Our target is a helix-turn-helix domain protein from Gloeothece verrucosa.

Target sequence: MLLPIMTKDLRFICNLKQILEEKNLNQSELHRKSGVSMTTIRNLTSGAILERIDRGSTAKLLEALDCSFDQLYKIEWLEIED

Starting binder: MSEEERREQAEILRSIFAAAFNGDLDDENLDFALRILRRILREAGDFRAARVLLRFLEDMKRERRAR

Modelled complex:
């Protein structure tokens, strides 16, 4: 068995799931409060790798959550298998 | 890439993202930020965060031209 090659990649990580838990909000409540679609909210809470950040939906989320973009999105080096 | 260089790359991206989202990039600085990101992708590495931020800035530039 060959050892996997590990590399580091710099990635955006969305903290929306944690923020909802801290504020005791569910996705439906956030949808109603922000106007952001359930599909977008589900995707941002799924743990999927972010391929894109939408400016409009981000602004709506920050207003509804009363938080900053630094709280919603983190940029981190992650170990990945190459 | 050293740990210091990794920290510097992350800080560059964080700074560009903050400036872009807060509306602190005029047209000249937006073009400069795009050049920095393209250089990072070409010379430092094809990092996912750099591609995401590049797309974010390209969309912003497109929106400004359409106004």
């Amino acid at each position: 068995m060959l050892l996997p090659i590990m590399t580091k990649d710099l990635r955006f990580i969305c903290n929306l799931k944690q923020i909802l838990e801290e504020k005791n909000l569910n996705q439906s409540e956030l949808h109603r409060k922000s106007g952001v679609s359930m599909t977008t909210i589900r995707n941002l809470t799924s743990g999927a790798i972010l391929e894109r950040i939408d400016r409009g939906s981000t602004a709506k989320l920050l207003e509804a959550l009363d938080c900053s973009f630094d709280q919603l999105y983190k940029i981190e080096w992650l170990e990945i298998e190459d | 890439m050293s740990e210091e260089e990794r920290r510097e790359q992350a800080e560059i991206l964080r700074s560009i993202f903050a400036a872009a989202f807060n509306g602190d990039l005029d047209d000249e600085n937006l073009d400069f930020a795009l050049r920095i990101l393209r250089r990072i992708l070409r010379e430092a590495g094809d990092f996912r965060a750099a591609r995401v931020l590049l797309r974010f800035l390209e969309d912003m530039k497109r929106e400004r031209r359409a106004r």

All the structures and binding effects we will see are predicted by computation, not measured.

## Arginine 48 to tyrosine

Changing the binder's arginine 48 to tyrosine is predicted to weaken binding sharply against the reference, our best design so far, which for now is the starting one. Arg48, in helix 3, forms a salt bridge with the target's Glu51. Tyrosine keeps the backbone hydrogen bonds to the target's Asp9 and Leu10 but merely rests against Glu51, so the lost polar pairing may be the cost.

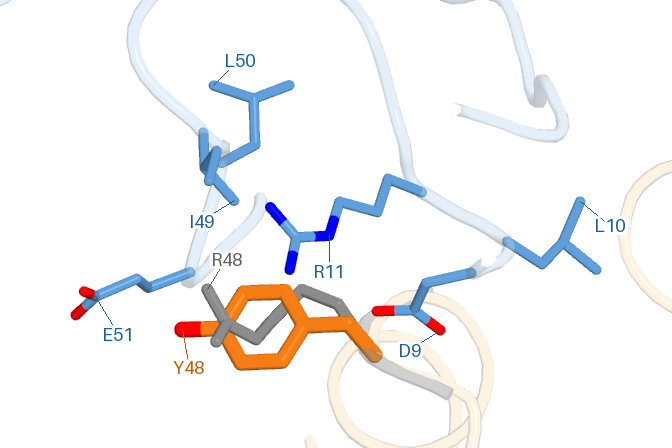
Arginine 48 to tyrosine near the target's Asp9, Leu10 and Glu51, with the old side chain gray, the new one orange and target residues blue. In every panel, a dashed line is a polar contact in that particular model; the discussion ignores those that don't recur across predictions.

## Glutamate 3 to arginine

The glutamate 3 to arginine mutant looks like a far worse binder than the reference in the prediction. Glu3, early in helix 1, pairs with the target's Lys8, whereas arginine finds no lasting partner. Presumably, putting a positive charge near that lysine turns attraction into repulsion.

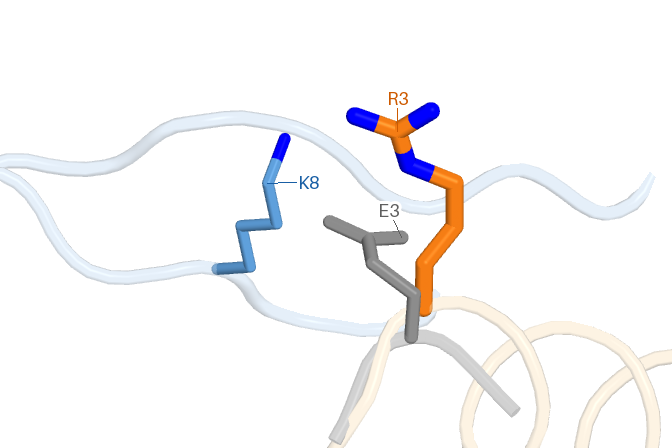
Glutamate 3 to arginine, with the target's Lys8.

## Alanine 49 to arginine

All told, the alanine 49 to arginine mutant is expected to bind much more weakly. Ala49, in helix 3, nestles against the target's Leu10, Arg11 and Phe12, hydrogen-bonded to Leu10 backbone to backbone. The mutant cannot be placed reliably on the target, probably because so large a side chain has no room.

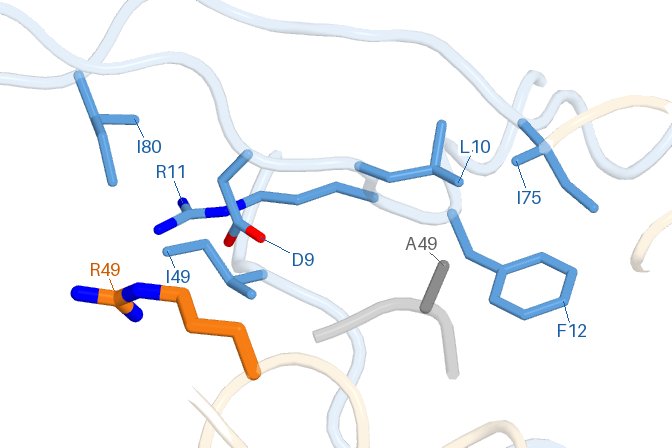
Alanine 49 to arginine, overlaid on the earlier pose, near the target's Leu10, Arg11 and Phe12.

## Phenylalanine 47 to valine

If we change phenylalanine 47 to valine, predicted affinity falls steeply. From a binder loop, the aromatic ring touches both Leu10 and Trp77 on the target. Valine keeps only Leu10, which suggests it is too short to span this hydrophobic patch.

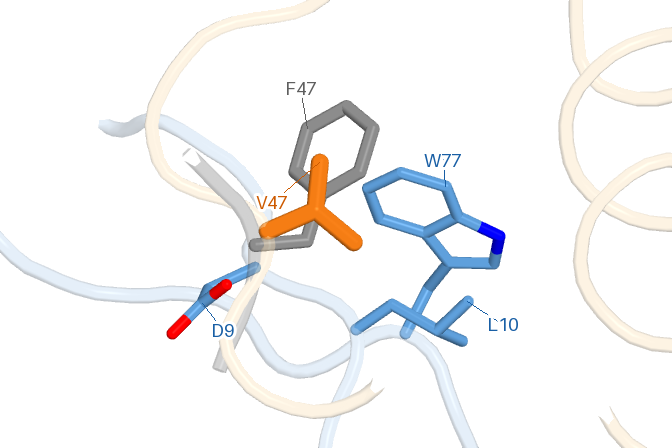
Phenylalanine 47 to valine, with the target's Asp9, Leu10 and Trp77.

## Alanine 18 to glutamine

Versus the reference, the alanine 18 to glutamine mutant is predicted to be about equally good. Ala18, in helix 1, sits against the target's Phe69, while glutamine just grazes its Asp70. That small contact seems dispensable, but with nothing gained we keep alanine.

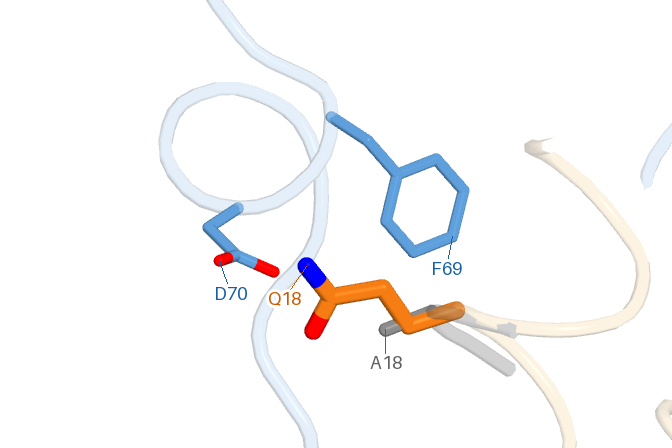
Alanine 18 to glutamine, with the target's Phe69 and Asp70.

## Leucine 13 to valine

Substituting leucine 13 to valine greatly weakens modelled binding. Leu13, in helix 1, leans on the target's Leu10, and with valine no dependable binding arrangement emerges. Valine is shorter and less comfortable in a helix, and either could matter.

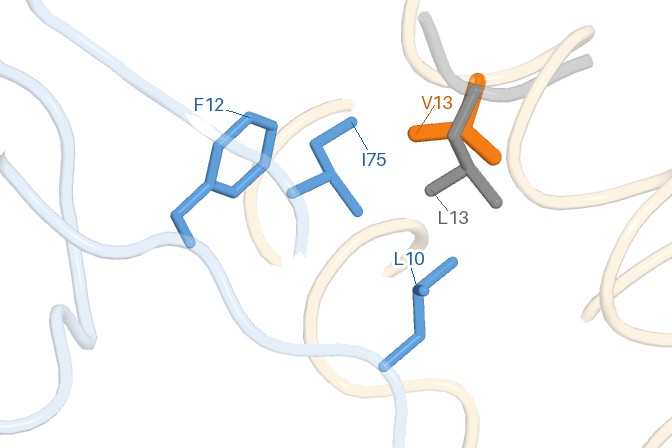
Leucine 13 to valine, with the target's Leu10, Phe12 and Ile75.

## Phenylalanine 56 to leucine

The phenylalanine 56 to leucine mutant looks like a better binder in the prediction, and it becomes the reference. In helix 3, Phe56 touches the target's Ile53 and Arg55, and leucine retains only Arg55. Meanwhile, the binder's Phe21 trades the target's Leu62 for that same arginine. Perhaps the smaller side chain lets the helices settle, though the contacts alone don't explain the gain.

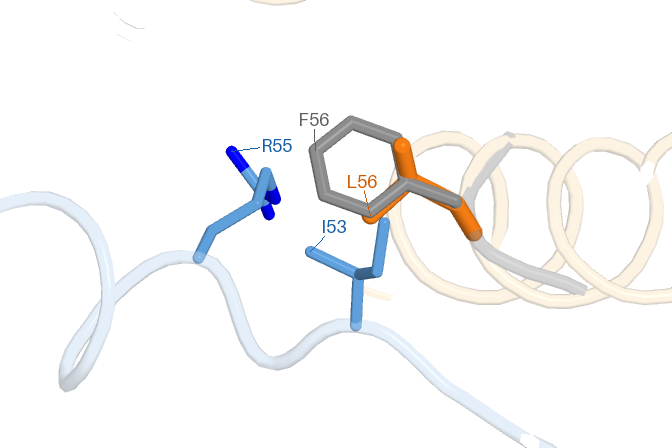
Phenylalanine 56 to leucine, with the target's Ile53 and Arg55.

## Leucine 13 to valine, with Leu56 in place

On this new reference, the leucine 13 to valine mutant is computed to bind far more weakly. Valine still reaches the target's Leu10, but the binder's Arg14 loses a salt bridge to the target's Glu76, and the binder's Leu53 leaves the target's Phe12. So leucine may help seat its neighbors too.

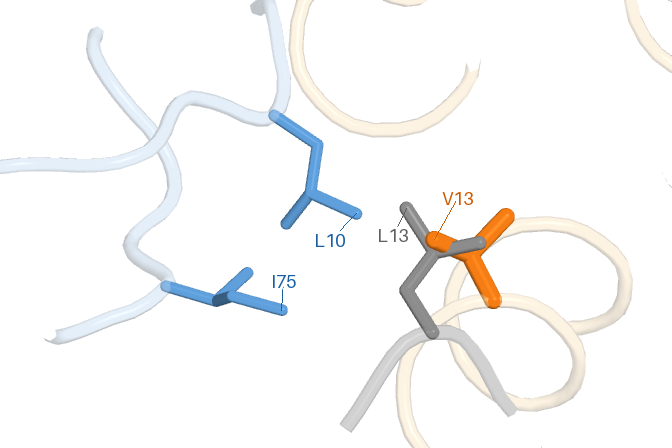
Leucine 13 to valine, with the target's Leu10 and Ile75.

## Phenylalanine 21 to methionine

With phenylalanine 21 to methionine, predicted affinity increases, and we carry this substitution forward alongside Leu56. Phe21, in helix 1, contacts the target's Arg55, Thr58 and Phe69. Methionine keeps just Phe69, which the binder's Asn22 now touches as well. A flexible hydrophobic chain may let the helix lie more comfortably against that ring.

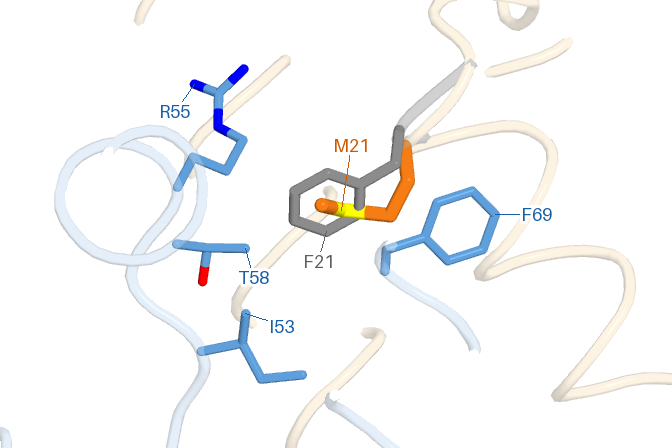
Phenylalanine 21 to methionine, with the target's Arg55, Thr58 and Phe69.

## Glutamine 9 to glycine

Next to the reference, the glutamine 9 to glycine mutant is predicted to be much the weaker binder. Gln9 only brushes the target's Leu10 and Trp77, and glycine makes no lasting contact. But the binder's Arg6 also loses its hydrogen bond to Trp77, and its Leu13 leaves the target's Ile75. Glycine's flexibility probably loosens helix 1.

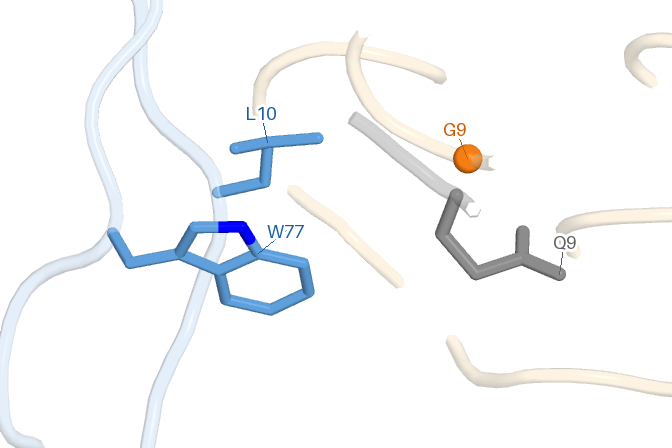
Glutamine 9 to glycine, with the target's Leu10 and Trp77.

## Arginine 6 to proline

Changing arginine 6 to proline severely weakens computed binding. Arg6, in helix 1, lies against the target's Lys8 and Trp77, and its backbone hydrogen-bonds to that tryptophan. Proline keeps only the packing with Trp77, and the binder's Leu13 and Phe17 lose the target's Ile75. Its rigid ring likely distorts the helix.

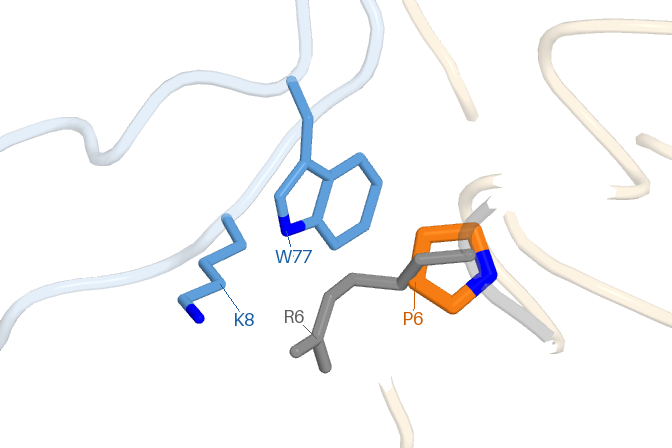
Arginine 6 to proline, with the target's Lys8 and Trp77.

## Arginine 48 to lysine

In the model, the arginine 48 to lysine mutant looks neither better nor worse than the reference. Lysine preserves the backbone hydrogen bonds and the salt bridge to the target's Glu51, as we might expect of another long, positive side chain. Arginine stays.

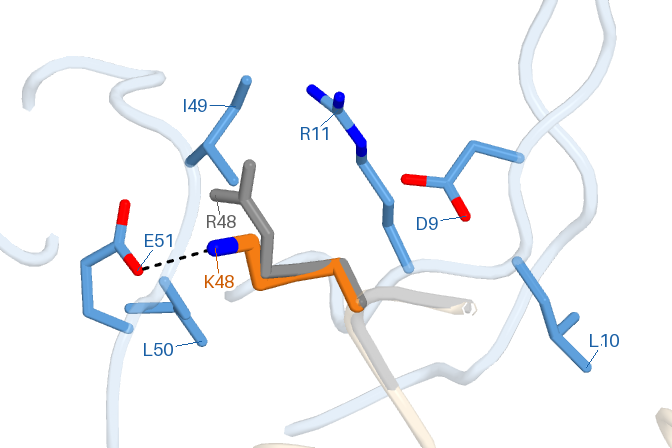
Arginine 48 to lysine, with the target's Asp9, Leu10 and Glu51.

## Arginine 48 to histidine

Overall, the arginine 48 to histidine mutant is predicted to bind about as well as the reference, so we keep arginine. Histidine gives up packing with the target's Arg11 and replaces the Glu51 salt bridge with a hydrogen bond. A polar link to Glu51 therefore seems sufficient. Tyrosine, tried on the starting design, makes none.

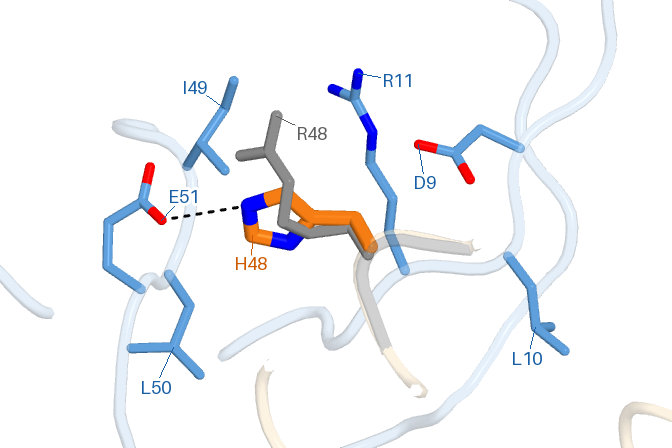
Arginine 48 to histidine, with the target's Arg11, Ile49 and Glu51.

## Arginine 6 to methionine

If we change arginine 6 to methionine, predicted affinity stays roughly put, and so does the reference. Methionine removes a positive charge beside the target's Lys8 while keeping the packing and the backbone bond to its Trp77. Taken with proline, this suggests that helix geometry matters more here than charge.

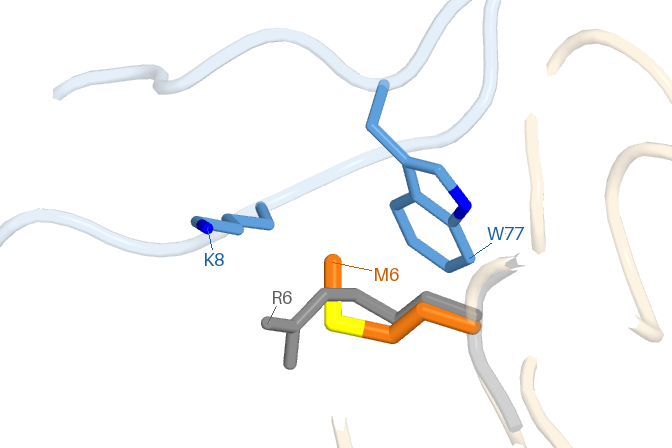
Arginine 6 to methionine, with the target's Lys8 and Trp77.

## Valine 52 to leucine

Versus the reference, the valine 52 to leucine mutant is expected to be by far the weaker binder. Val52, in helix 3, fits among the target's Phe12, Glu51, Arg52 and Ile53. Leucine adds the target's Leu50, but the binder's Arg14 loses its bonds to the target's Ile75 and Glu76. The extra bulk may nudge helix 1 out of position.

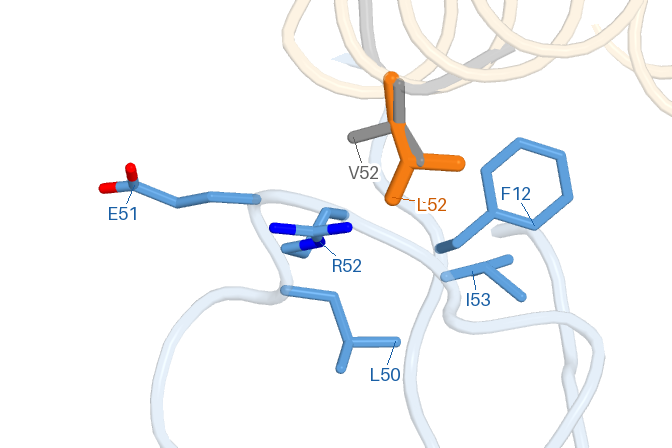
Valine 52 to leucine, with the target's Phe12 and Leu50 through Ile53.

## Alanine 49 to serine

Substituting alanine 49 to serine is predicted to weaken binding greatly. Serine keeps alanine's contacts and even adds a hydrogen bond to the backbone of the target's Leu10. Yet the binder's Arg14 again lets go of the target's Ile75 and Glu76. Recalling arginine here, we can infer a snug site where even a hydroxyl shifts the fit.

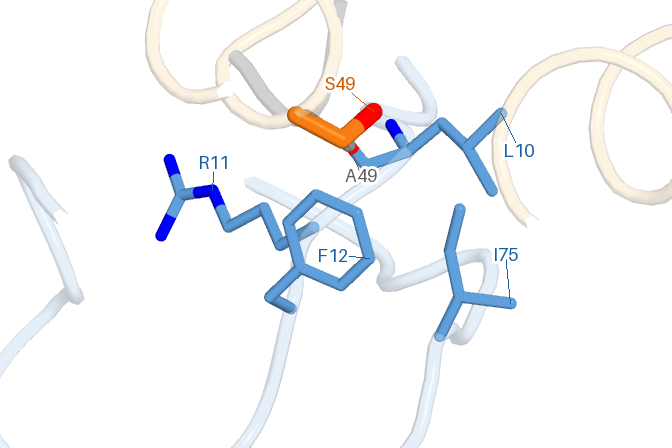
Alanine 49 to serine, with the target's Leu10, Arg11, Phe12 and Ile75.

## Arginine 55 to tyrosine

The arginine 55 to tyrosine mutant looks about level with the reference in the prediction, and we don't adopt it. The binder's Arg55, in helix 3, rests against the target's like-charged Arg52, while tyrosine only skims its Glu51. Lost packing and relieved repulsion may cancel.

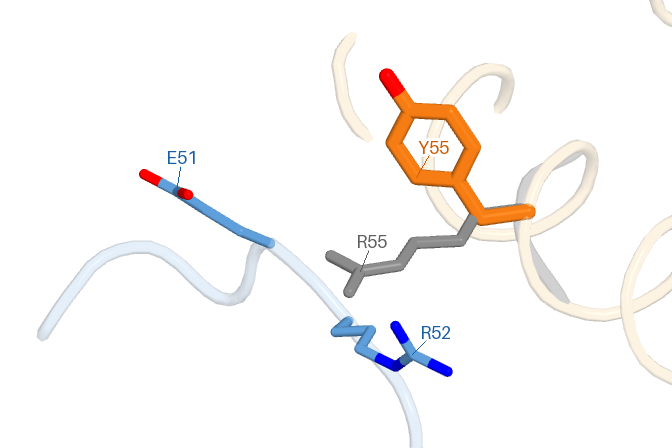
Arginine 55 to tyrosine, with the target's Glu51 and Arg52.

## What the predictions favor

Our best design combines phenylalanine 56 to leucine with phenylalanine 21 to methionine, and it is predicted to bind far better than the starting one.

Final binder: MSEEERREQAEILRSIFAAAMNGDLDDENLDFALRILRRILREAGDFRAARVLLRLLEDMKRERRAR

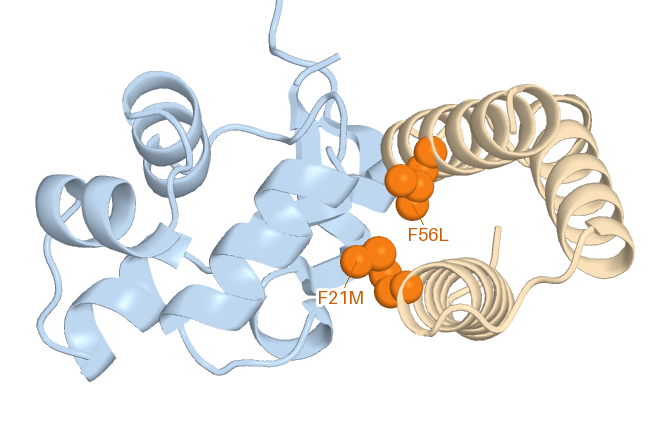
The final complex, with the target pale blue, the binder pale orange and the side chains that differ from the start as orange spheres.

So what does this target want? The predictions favor hydrophobic cover for its Leu10, Phe12, Ile75 and Trp77, supplied by the binder's Leu13, Phe17 and Phe47, with compact Ala49 and Val52 in the tight spots. They favor flexible methionine at binder position 21 and leucine at 56 over phenylalanine at either.

On the polar side, they favor backbone hydrogen bonds from binder positions 48 and 49 to the target's Leu10, and a side chain at 48 that bonds to its Glu51. The binder's Arg14, though never varied, loses its grip on the target's Ile75 or Glu76 in several poorly faring mutants, so it looks worth preserving.

Binder positions 18 and 55 seem forgiving. What the predictions advise against is arginine at 3, proline at 6, glycine at 9, tyrosine at 48, shrinking 13 or 47, and enlarging 49 or 52, even when that adds a contact.